Substitutions in a nanobody against a Pseudomonas peptidase inhibitor I78 family protein

Target: MNMGVSNPDHSGEPPMSIEKTTGQAIETCGTAMTDTQVNEAMQSLIGKTYTDAIRDELKQTTGRPVTGPADIVTRELNPQRINLRTDAQGVISGVDFG

Starting nanobody binder, numbered sequentially along its chain: QVQLVESGGGLVRTGGSLRLSCAASGSASKIQSAKWYRQAPGLQREWIATILRSGIPLYASSVEGRFTGSRENEETVYLYLNNLEPEDTAVYYCEVRLGKTRVSYWGQGTQVTVSS

Predicted structure:
């Protein structure tokens, strides 16, 4: 699990002040979302109309492969793969993995 | 160079509200997506929300219904924290992606403290 380089762990020390002068961004390598995080995020998408743009955005934000309802999925299991499901009206109805 | 400024934290009573802001500036400062995290003392950092490029917000179950994420423009996103409880006390961070790579940019955080 890769986290950003900034980790303000406050073990009994005075809290770090909010400082506007510390706005310099810290560049990190993004971290893939876990299955739990993806499941929670997908609850926010239930009921929205599926588009390929949503699939592609999810690839970027989760760091994982994502398939939509019309994508061809090989028989090979990929535990990292997120598969979006839609109902007959093309509305996102759920997610599975594999 | 990129600057990322988180703001809007503070001390608030139970039931109160805050608006957190995450603003990018500098070259190539268009936010593609933004993730919000929080970390309470002694706990692991917790993902709480993602704001997609399209502006669609995604939420962790722990904050769904109380927090609202939104995109102000290409350089700024907000997280509205409503009905705050002491358990929401944490340092809140934004992590933004500013390009097509997997490279992310991370702010230094803004403290939210909710008193009972």
């Amino acid at each position: 699990m890769n986290m950003g380089v900034s980790n303000p762990d406050h073990s009994g020390e005075p809290p770090m002040s909010i400082e506007k002068t510390t706005g310099q961004a810290i560049e990190t390598c993004g971290t893939a979302m876990t299955d739990t995080q993806v499941n929670e995020a997908m609850q926010s998408l239930i009921g929205k109309t599926y588009t390929d743009a949503i699939r592609d955005e999810l690839k970027q934000t989760t760091g994982r492969p994502v398939t939509g309802p019309a994508d061809i999925v090989t028989r090979e299991l990929n535990p990292q793969r997120i598969n979006l499901r839609t109902d007959a009206q093309g509305v996102i109805s759920g997610v599975d993995f594999g | 160079q990129v600057q990322l400024v988180e703001s809007g934290g503070g001390l608030v009573r139970t039931g109160g509200s805050l608006r957190l802001s995450c603003a990018a500036s500098g070259s190539a400062s268009k936010i593609q997506s933004a993730k919000w995290y929080r970390q309470a003392p002694g706990l692991q950092r917790e993902w709480i929300a993602t704001i997609l490029r399209s502006g669609i917000p995604l939420y962790a179950s722990s904050v769904e219904g109380r927090f609202t994420g939104s995109r102000e423009n290409e350089e700024t996103v907000y997280l509205y924290l409503n009905n705050l409880e002491p358990e929401d006390t944490a340092v809140y961070y934004c992590e933004v992606r500013l390009g097509k790579t997997r490279v992310s940019y991370w702010g230094q955080g803004t403290q939210v403290t909710v008193s009972s």

All structures and effects described here are model predictions, and none has been measured experimentally.

Step 1. Binder I56, in CDR2, rests against target K48 and I54. Does I56W make the binder–target association less stable?

Prediction: No, stability is about the same, and the starting design remains the parent sequence. Tryptophan keeps target K48 and trades I54 for L45, while binder S54 loses a hydrogen bond to target E57. Gains and losses may cancel.

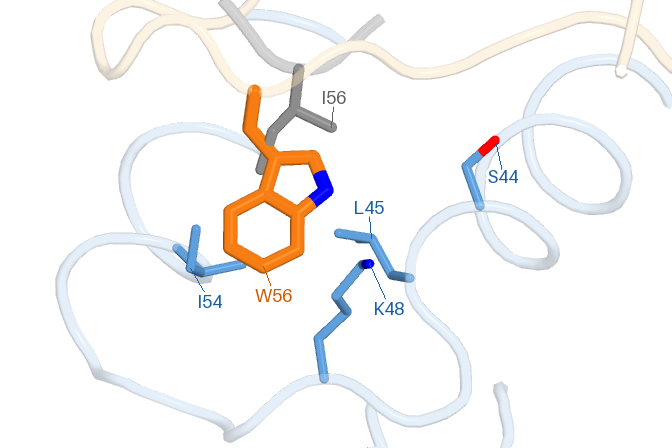
I56W near target S44, L45, K48 and I54, with the old side chain gray, the new one orange and the target blue. Here and below, any dashes link polar atoms that lie close in one sampled model; a bond that most other predictions lack is treated as absent in the text.

Step 2. In the binder's CDR2, the R53 backbone hydrogen-bonds to target E57, and L58 lies against helical target residues A41, S44 and L45. In CDR3, R102 pairs backbones with target G30. How does binding shift, if at all, with R53G+L58I+R102E?

Prediction: It shifts downward, so the variant is dropped. The complex cannot be modelled reliably, and no one substitution can be blamed.

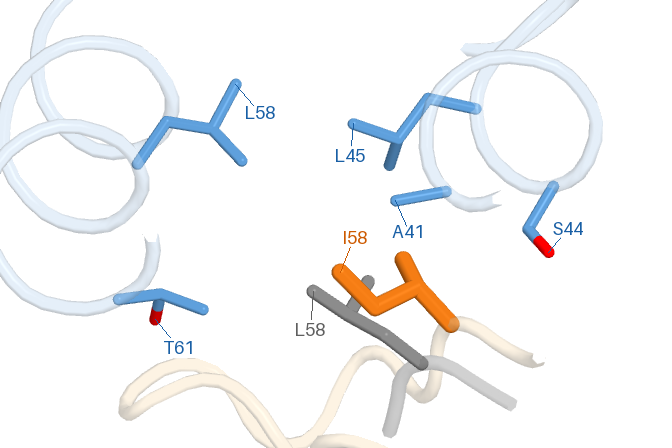
L58I beside target A41, S44, L45, L58 and T61.

Step 3. Binder L58 covers target A41, S44 and L45. Is L58S likely to make the binder stickier?

Prediction: No, likely less sticky, and leucine stays. No dependable binding arrangement emerges. Small, polar serine probably cannot cover this largely nonpolar patch.

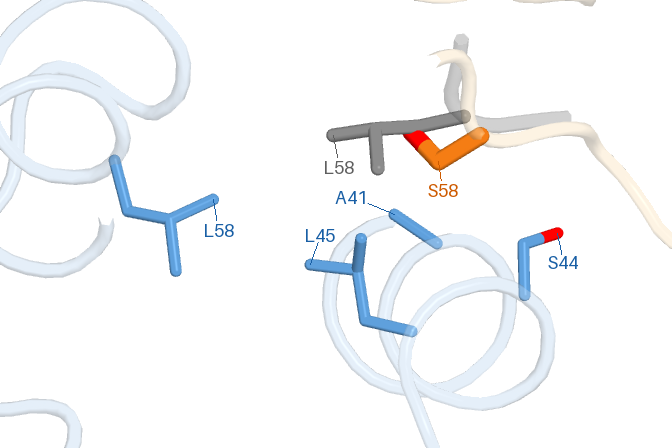
L58S beside target A41, S44, L45 and L58.

Step 4. Binder Y59, in CDR2, hydrogen-bonds through its backbone to target S44. Does Y59L make the association less stable?

Prediction: No, it becomes more stable, and Y59L enters the parent sequence. The backbone bond persists. Binder framework residues Y37 and R45 now reach target T31 and P14, respectively, and binder S61 adds a backbone bond to target E40, although binder K35 releases target T61. Since leucine makes no new contact itself, the benefit may be indirect.

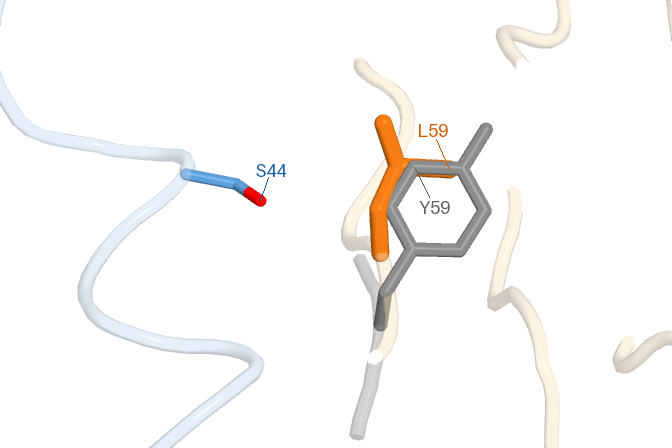
Y59L beside target S44.

Step 5. Binder I56 now touches only target I54. What happens to binding with I56W in this background?

Prediction: It shifts downward, and isoleucine stays. Tryptophan contacts target K48 and I54, and binder K35 regains its bond to target T61. However, binder S54 and S61 lose hydrogen bonds to target E57 and E40, and binder L52 leaves target L58. Accommodating the ring may unsettle its neighbors.

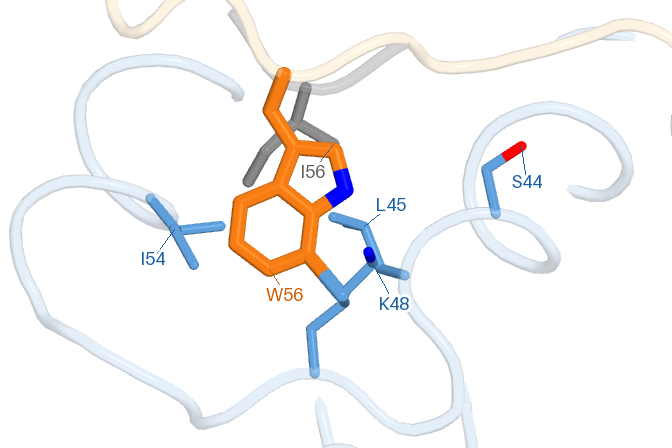
I56W near target S44, L45, K48 and I54.

Step 6. Binder R53 and S54 both hydrogen-bond to target E57, which R53 also leans against. Is R53K+S54M likely to make the binder stickier?

Prediction: Yes, likely stickier, and both substitutions join the parent sequence. Both backbones still bond to target E57, while methionine lies across target A53, I54 and E57. This added nonpolar coverage may outweigh the lost serine bond and a few contacts lost elsewhere, though the two substitutions are not separated here.

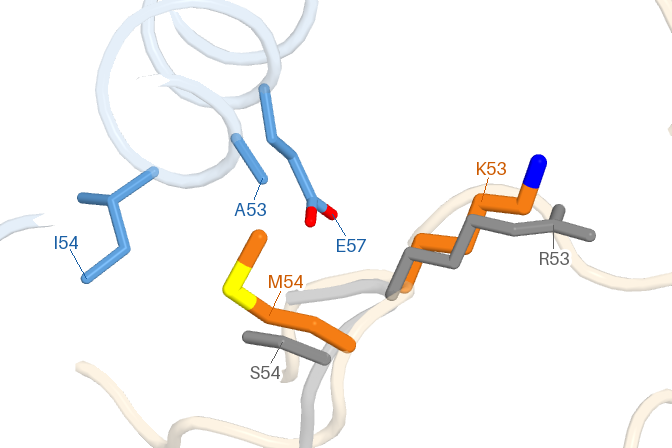
S54M and R53K near target A53, I54 and E57.

Step 7. Binder L52, in CDR2, contacts target E57 and T61, and binder L58 covers target A41, S44 and L45. Binder Y105, in CDR3, lies against target A25 and E27. Does L52P+L58M+Y105R make the association less stable?

Prediction: Yes, much less stable, and none is kept. The model finds no convincing complex. Proline could distort CDR2, but three contact sites change together, leaving the cause unresolved.

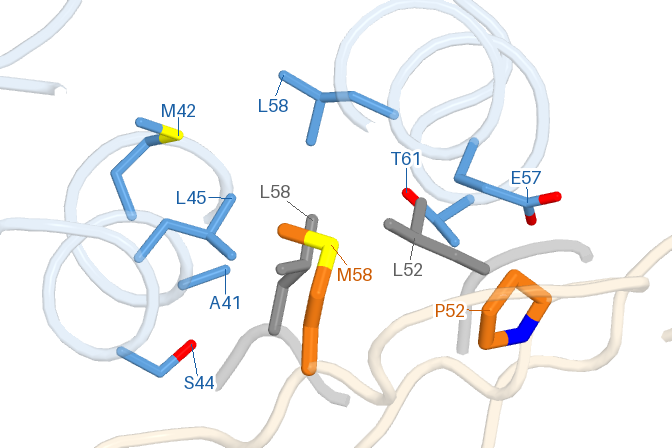
L58M and L52P near target A41, M42, S44, L45, E57, L58 and T61.

Step 8. With K53 and M54 in the binder, its I56 touches target K48 and I54. Which way, if any, does I56W move binding?

Prediction: It barely shifts, and the parent sequence stands. Tryptophan adds target L45 and binder L52 regains target L58, but binder M54 no longer rests on target E57. The ring appears to fit without a net benefit.

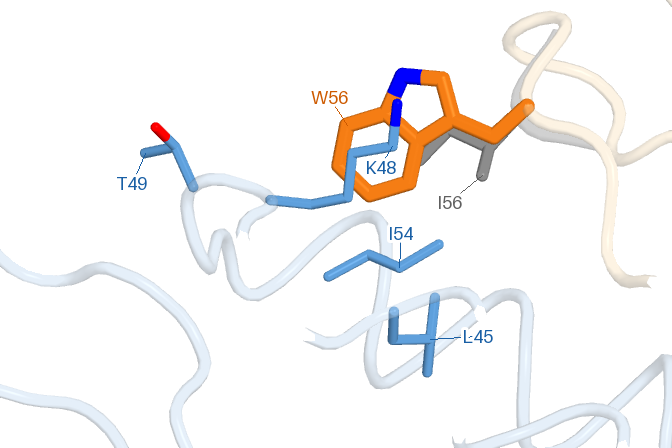
I56W near target L45, K48, T49 and I54.

Step 9. Binder M54 spans target A53, I54 and E57. Is the reversion M54S likely to make the binder stickier?

Prediction: No, likely less sticky, so methionine stays. Serine retains only the backbone bond to target E57. Because binder K53 is still present, this points to methionine's nonpolar packing as a source of the gain in step 6.

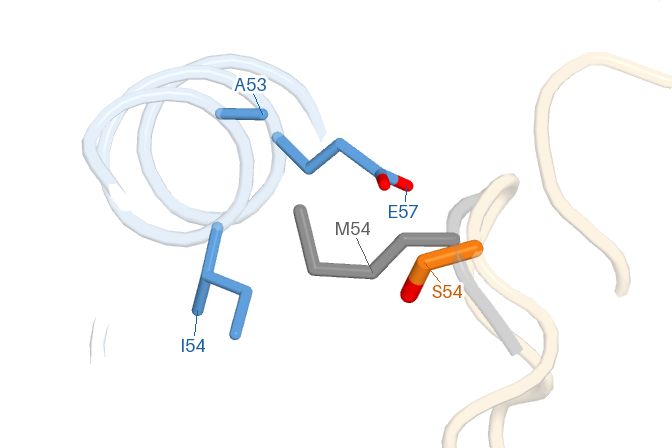
M54S near target A53, I54 and E57.

Step 10. Binder L58 sits on target A41, S44 and L45. Does L58F make the association less stable?

Prediction: Yes, far less stable, and it is discarded. The binder has no reliable placement. Phenylalanine is hydrophobic too, but its rigid ring may be too bulky here.

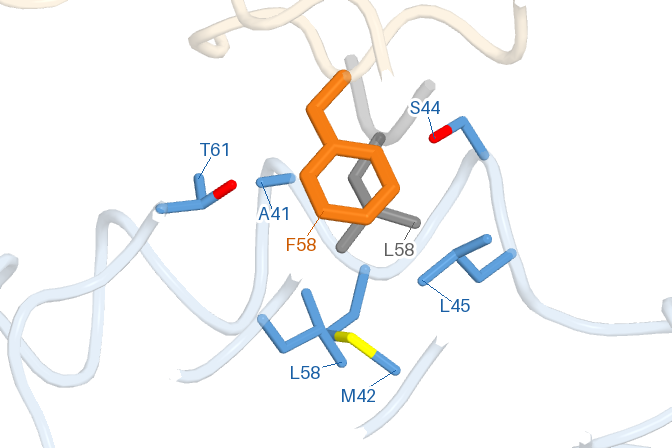
L58F beside target A41, M42, S44, L45, L58 and T61.

Step 11. The backbones of binder K53 and L59 bond to target E57 and S44, respectively. Binder E95, in CDR3, touches target T31 and hydrogen-bonds to its side chain and backbone. How does binding respond to K53R+L59M+E95D?

Prediction: It shifts sharply downward, and the parent sequence is retained. Positions 53 and 59 keep their bonds, but D95 has no lasting target contact. The binder moves, losing backbone bonds to target A25, G30 and E57. Aspartate may be too short to reach target T31, though E95D is not tested alone.

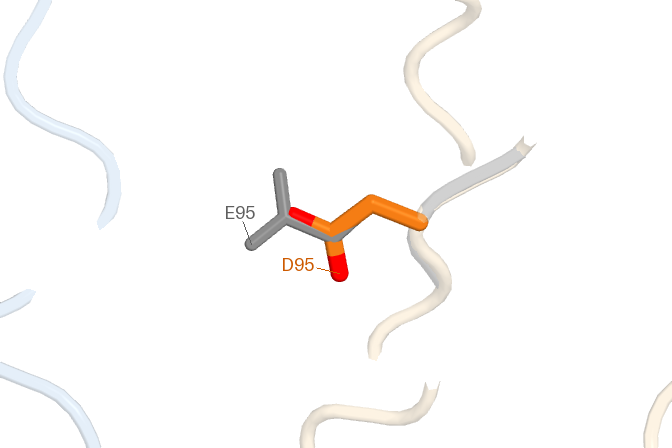
E95D, with the parent overlaid on the variant's pose and no target residue near enough to draw.

Step 12. Binder I56 touches target K48 and I54, while the backbones of binder L59 and R102 bond to target S44 and G30. Is I56L+L59Y+R102K likely to make the binder stickier?

Prediction: No, likely less sticky, and all three are dropped. Both backbone bonds survive, L56 adds target L45, and K102 adds target C29. Binder K35 and T50 engage target T61, while binder E95 loses its packing against target T31. The contacts do not explain the decline, though undoing the helpful Y59L may contribute.

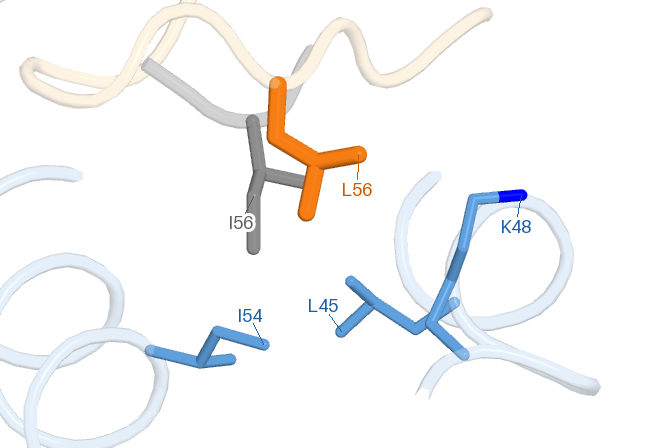
I56L near target L45, K48 and I54.

Step 13. Binder I56 meets target K48 and I54, binder R102 pairs with the target G30 backbone, and binder Y105 covers target A25 and E27. Does I56T+R102M+Y105G make the association less stable?

Prediction: Yes, much less stable, so nothing carries forward. No trustworthy complex forms in the model. Threonine and glycine both offer less packing surface, a plausible but unisolated cause.

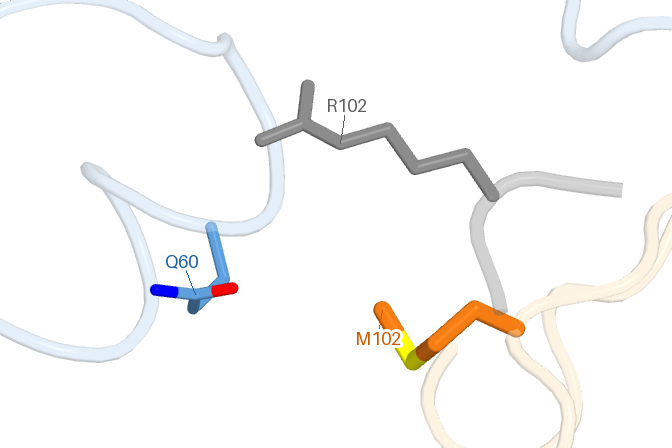
R102M near target Q60, with the variant overlaid on the parent's pose.

Step 14. Binder L58 contacts target A41, S44 and L45. How does binding shift, if at all, with L58I alone?

Prediction: It shifts steeply downward, and leucine remains. The binder's placement becomes uncertain. Isoleucine matches leucine in size but branches nearer the backbone, suggesting that this site selects for shape.

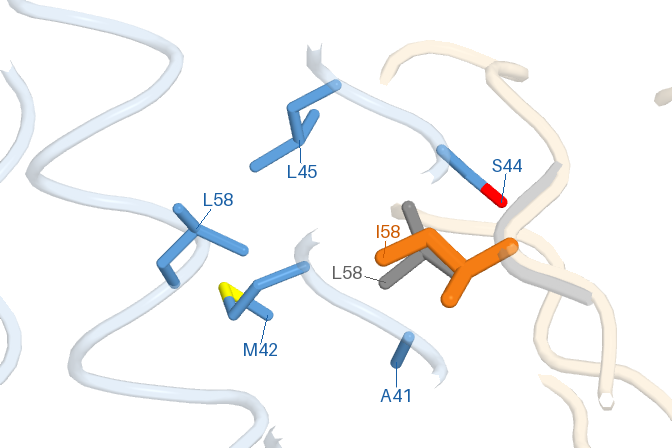
L58I near target A41, M42, S44, L45 and L58, with the variant overlaid on the parent's pose.

Step 15. Binder M54 lies across target A53, I54 and E57. Is M54H likely to make the binder stickier?

Prediction: No, likely far less sticky, and it is set aside. Histidine adds a hydrogen bond to target E57 but leaves target A53 and I54. As with serine, a polar side chain seems a poor replacement for methionine, even with new binder contacts to target T61.

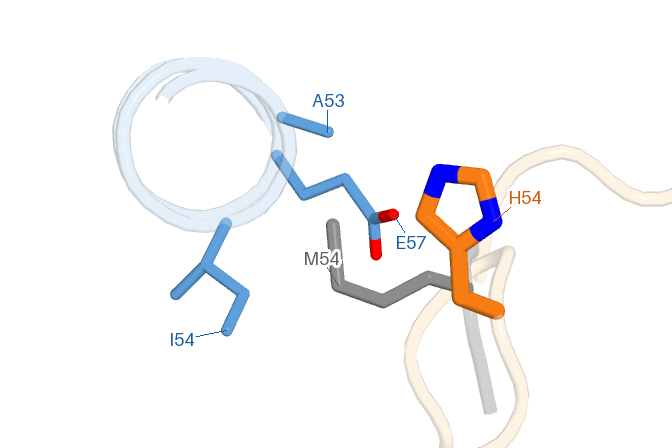
M54H near target A53, I54 and E57.

Step 16. Binder L58 covers target A41, S44 and L45, and binder E95 hydrogen-bonds to target T31. Does L58F+E95S make the association less stable?

Prediction: Yes, far less stable, and the parent sequence is unchanged. No credible arrangement is found. L58F does this on its own, so little can be learned about E95S.

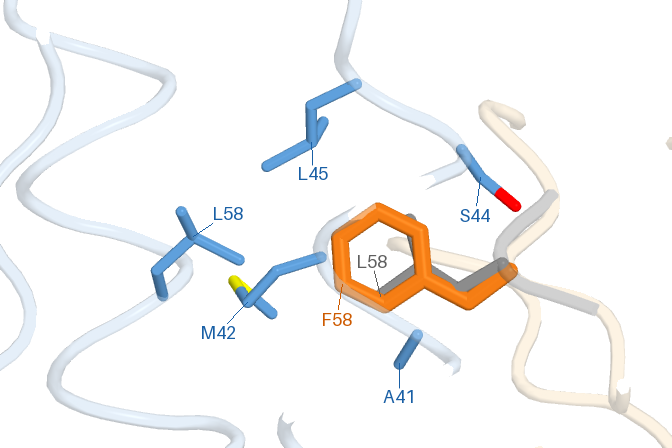
L58F near target A41, M42, S44, L45 and L58, with the variant overlaid on the parent's pose.

Step 17. Binder S33, in CDR1, has no consistent target contact. Binder I56 touches target K48 and I54, and binder S104, in CDR3, pairs backbones with target strand residue T28. What happens to binding with S33F+I56W+S104T?

Prediction: It shifts upward, and all three are kept. F33 reaches target Q60 and T61, and W56 spans target L45, K48 and I54. T104 preserves the pairing, adds hydrogen bonds to target T28 and G30, and nestles against G30. Binder M54 gives up target A53 and its backbone bond to target E57. Since I56W never helps alone, the other two are plausible contributors, but none can be credited individually.

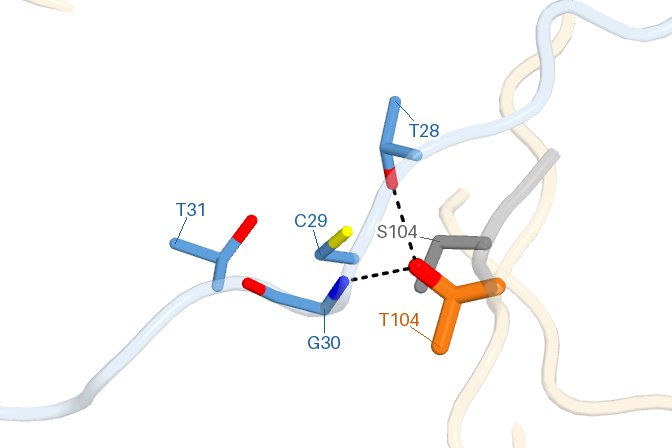
S104T beside target T28, C29, G30 and T31.

The best design overall carries S33F+R53K+S54M+I56W+Y59L+S104T. It is predicted to bind far better than the starting nanobody, with moderate confidence in the modelled interface.

Final binder: QVQLVESGGGLVRTGGSLRLSCAASGSASKIQFAKWYRQAPGLQREWIATILKMGWPLLASSVEGRFTGSRENEETVYLYLNNLEPEDTAVYYCEVRLGKTRVTYWGQGTQVTVSS

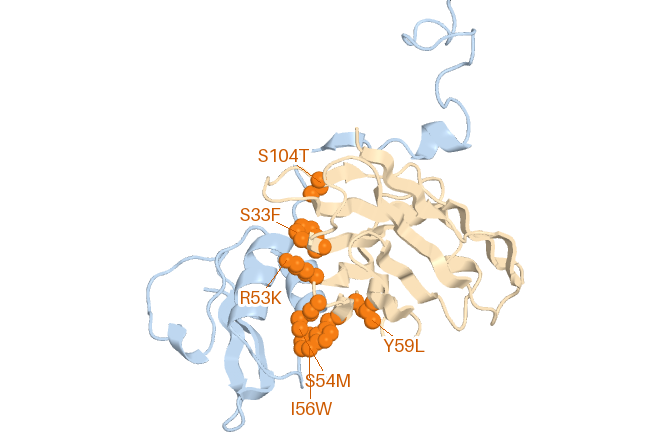
The final complex, with the target pale blue, the binder pale orange and side chains that differ from the start as orange spheres.

Against the target's helices, the predictions favor well-fitting nonpolar side chains. Binder position 58 most clearly wants leucine over target A41, S44 and L45. Position 54 favors methionine against target I54, and position 59 favors leucine over tyrosine, although its contact runs through the backbone. Position 56 can take isoleucine or tryptophan, depending on its surroundings.

Along the target's strand and adjoining loops, the predictions favor preserving the backbone pairing of binder V2, L4, T104 and W106 with target A25, G23, T28 and I26, respectively. They also lean toward keeping binder Y105 over target A25 and E27, and a glutamate at binder 95 to reach target T31. Binder F33 and T104 look promising, but only on evidence from a combined change.

The predictions argue against shrinking, enlarging or rebranching binder L58, and against serine or histidine at binder 54, where an extra hydrogen bond does not appear to make up for lost nonpolar packing.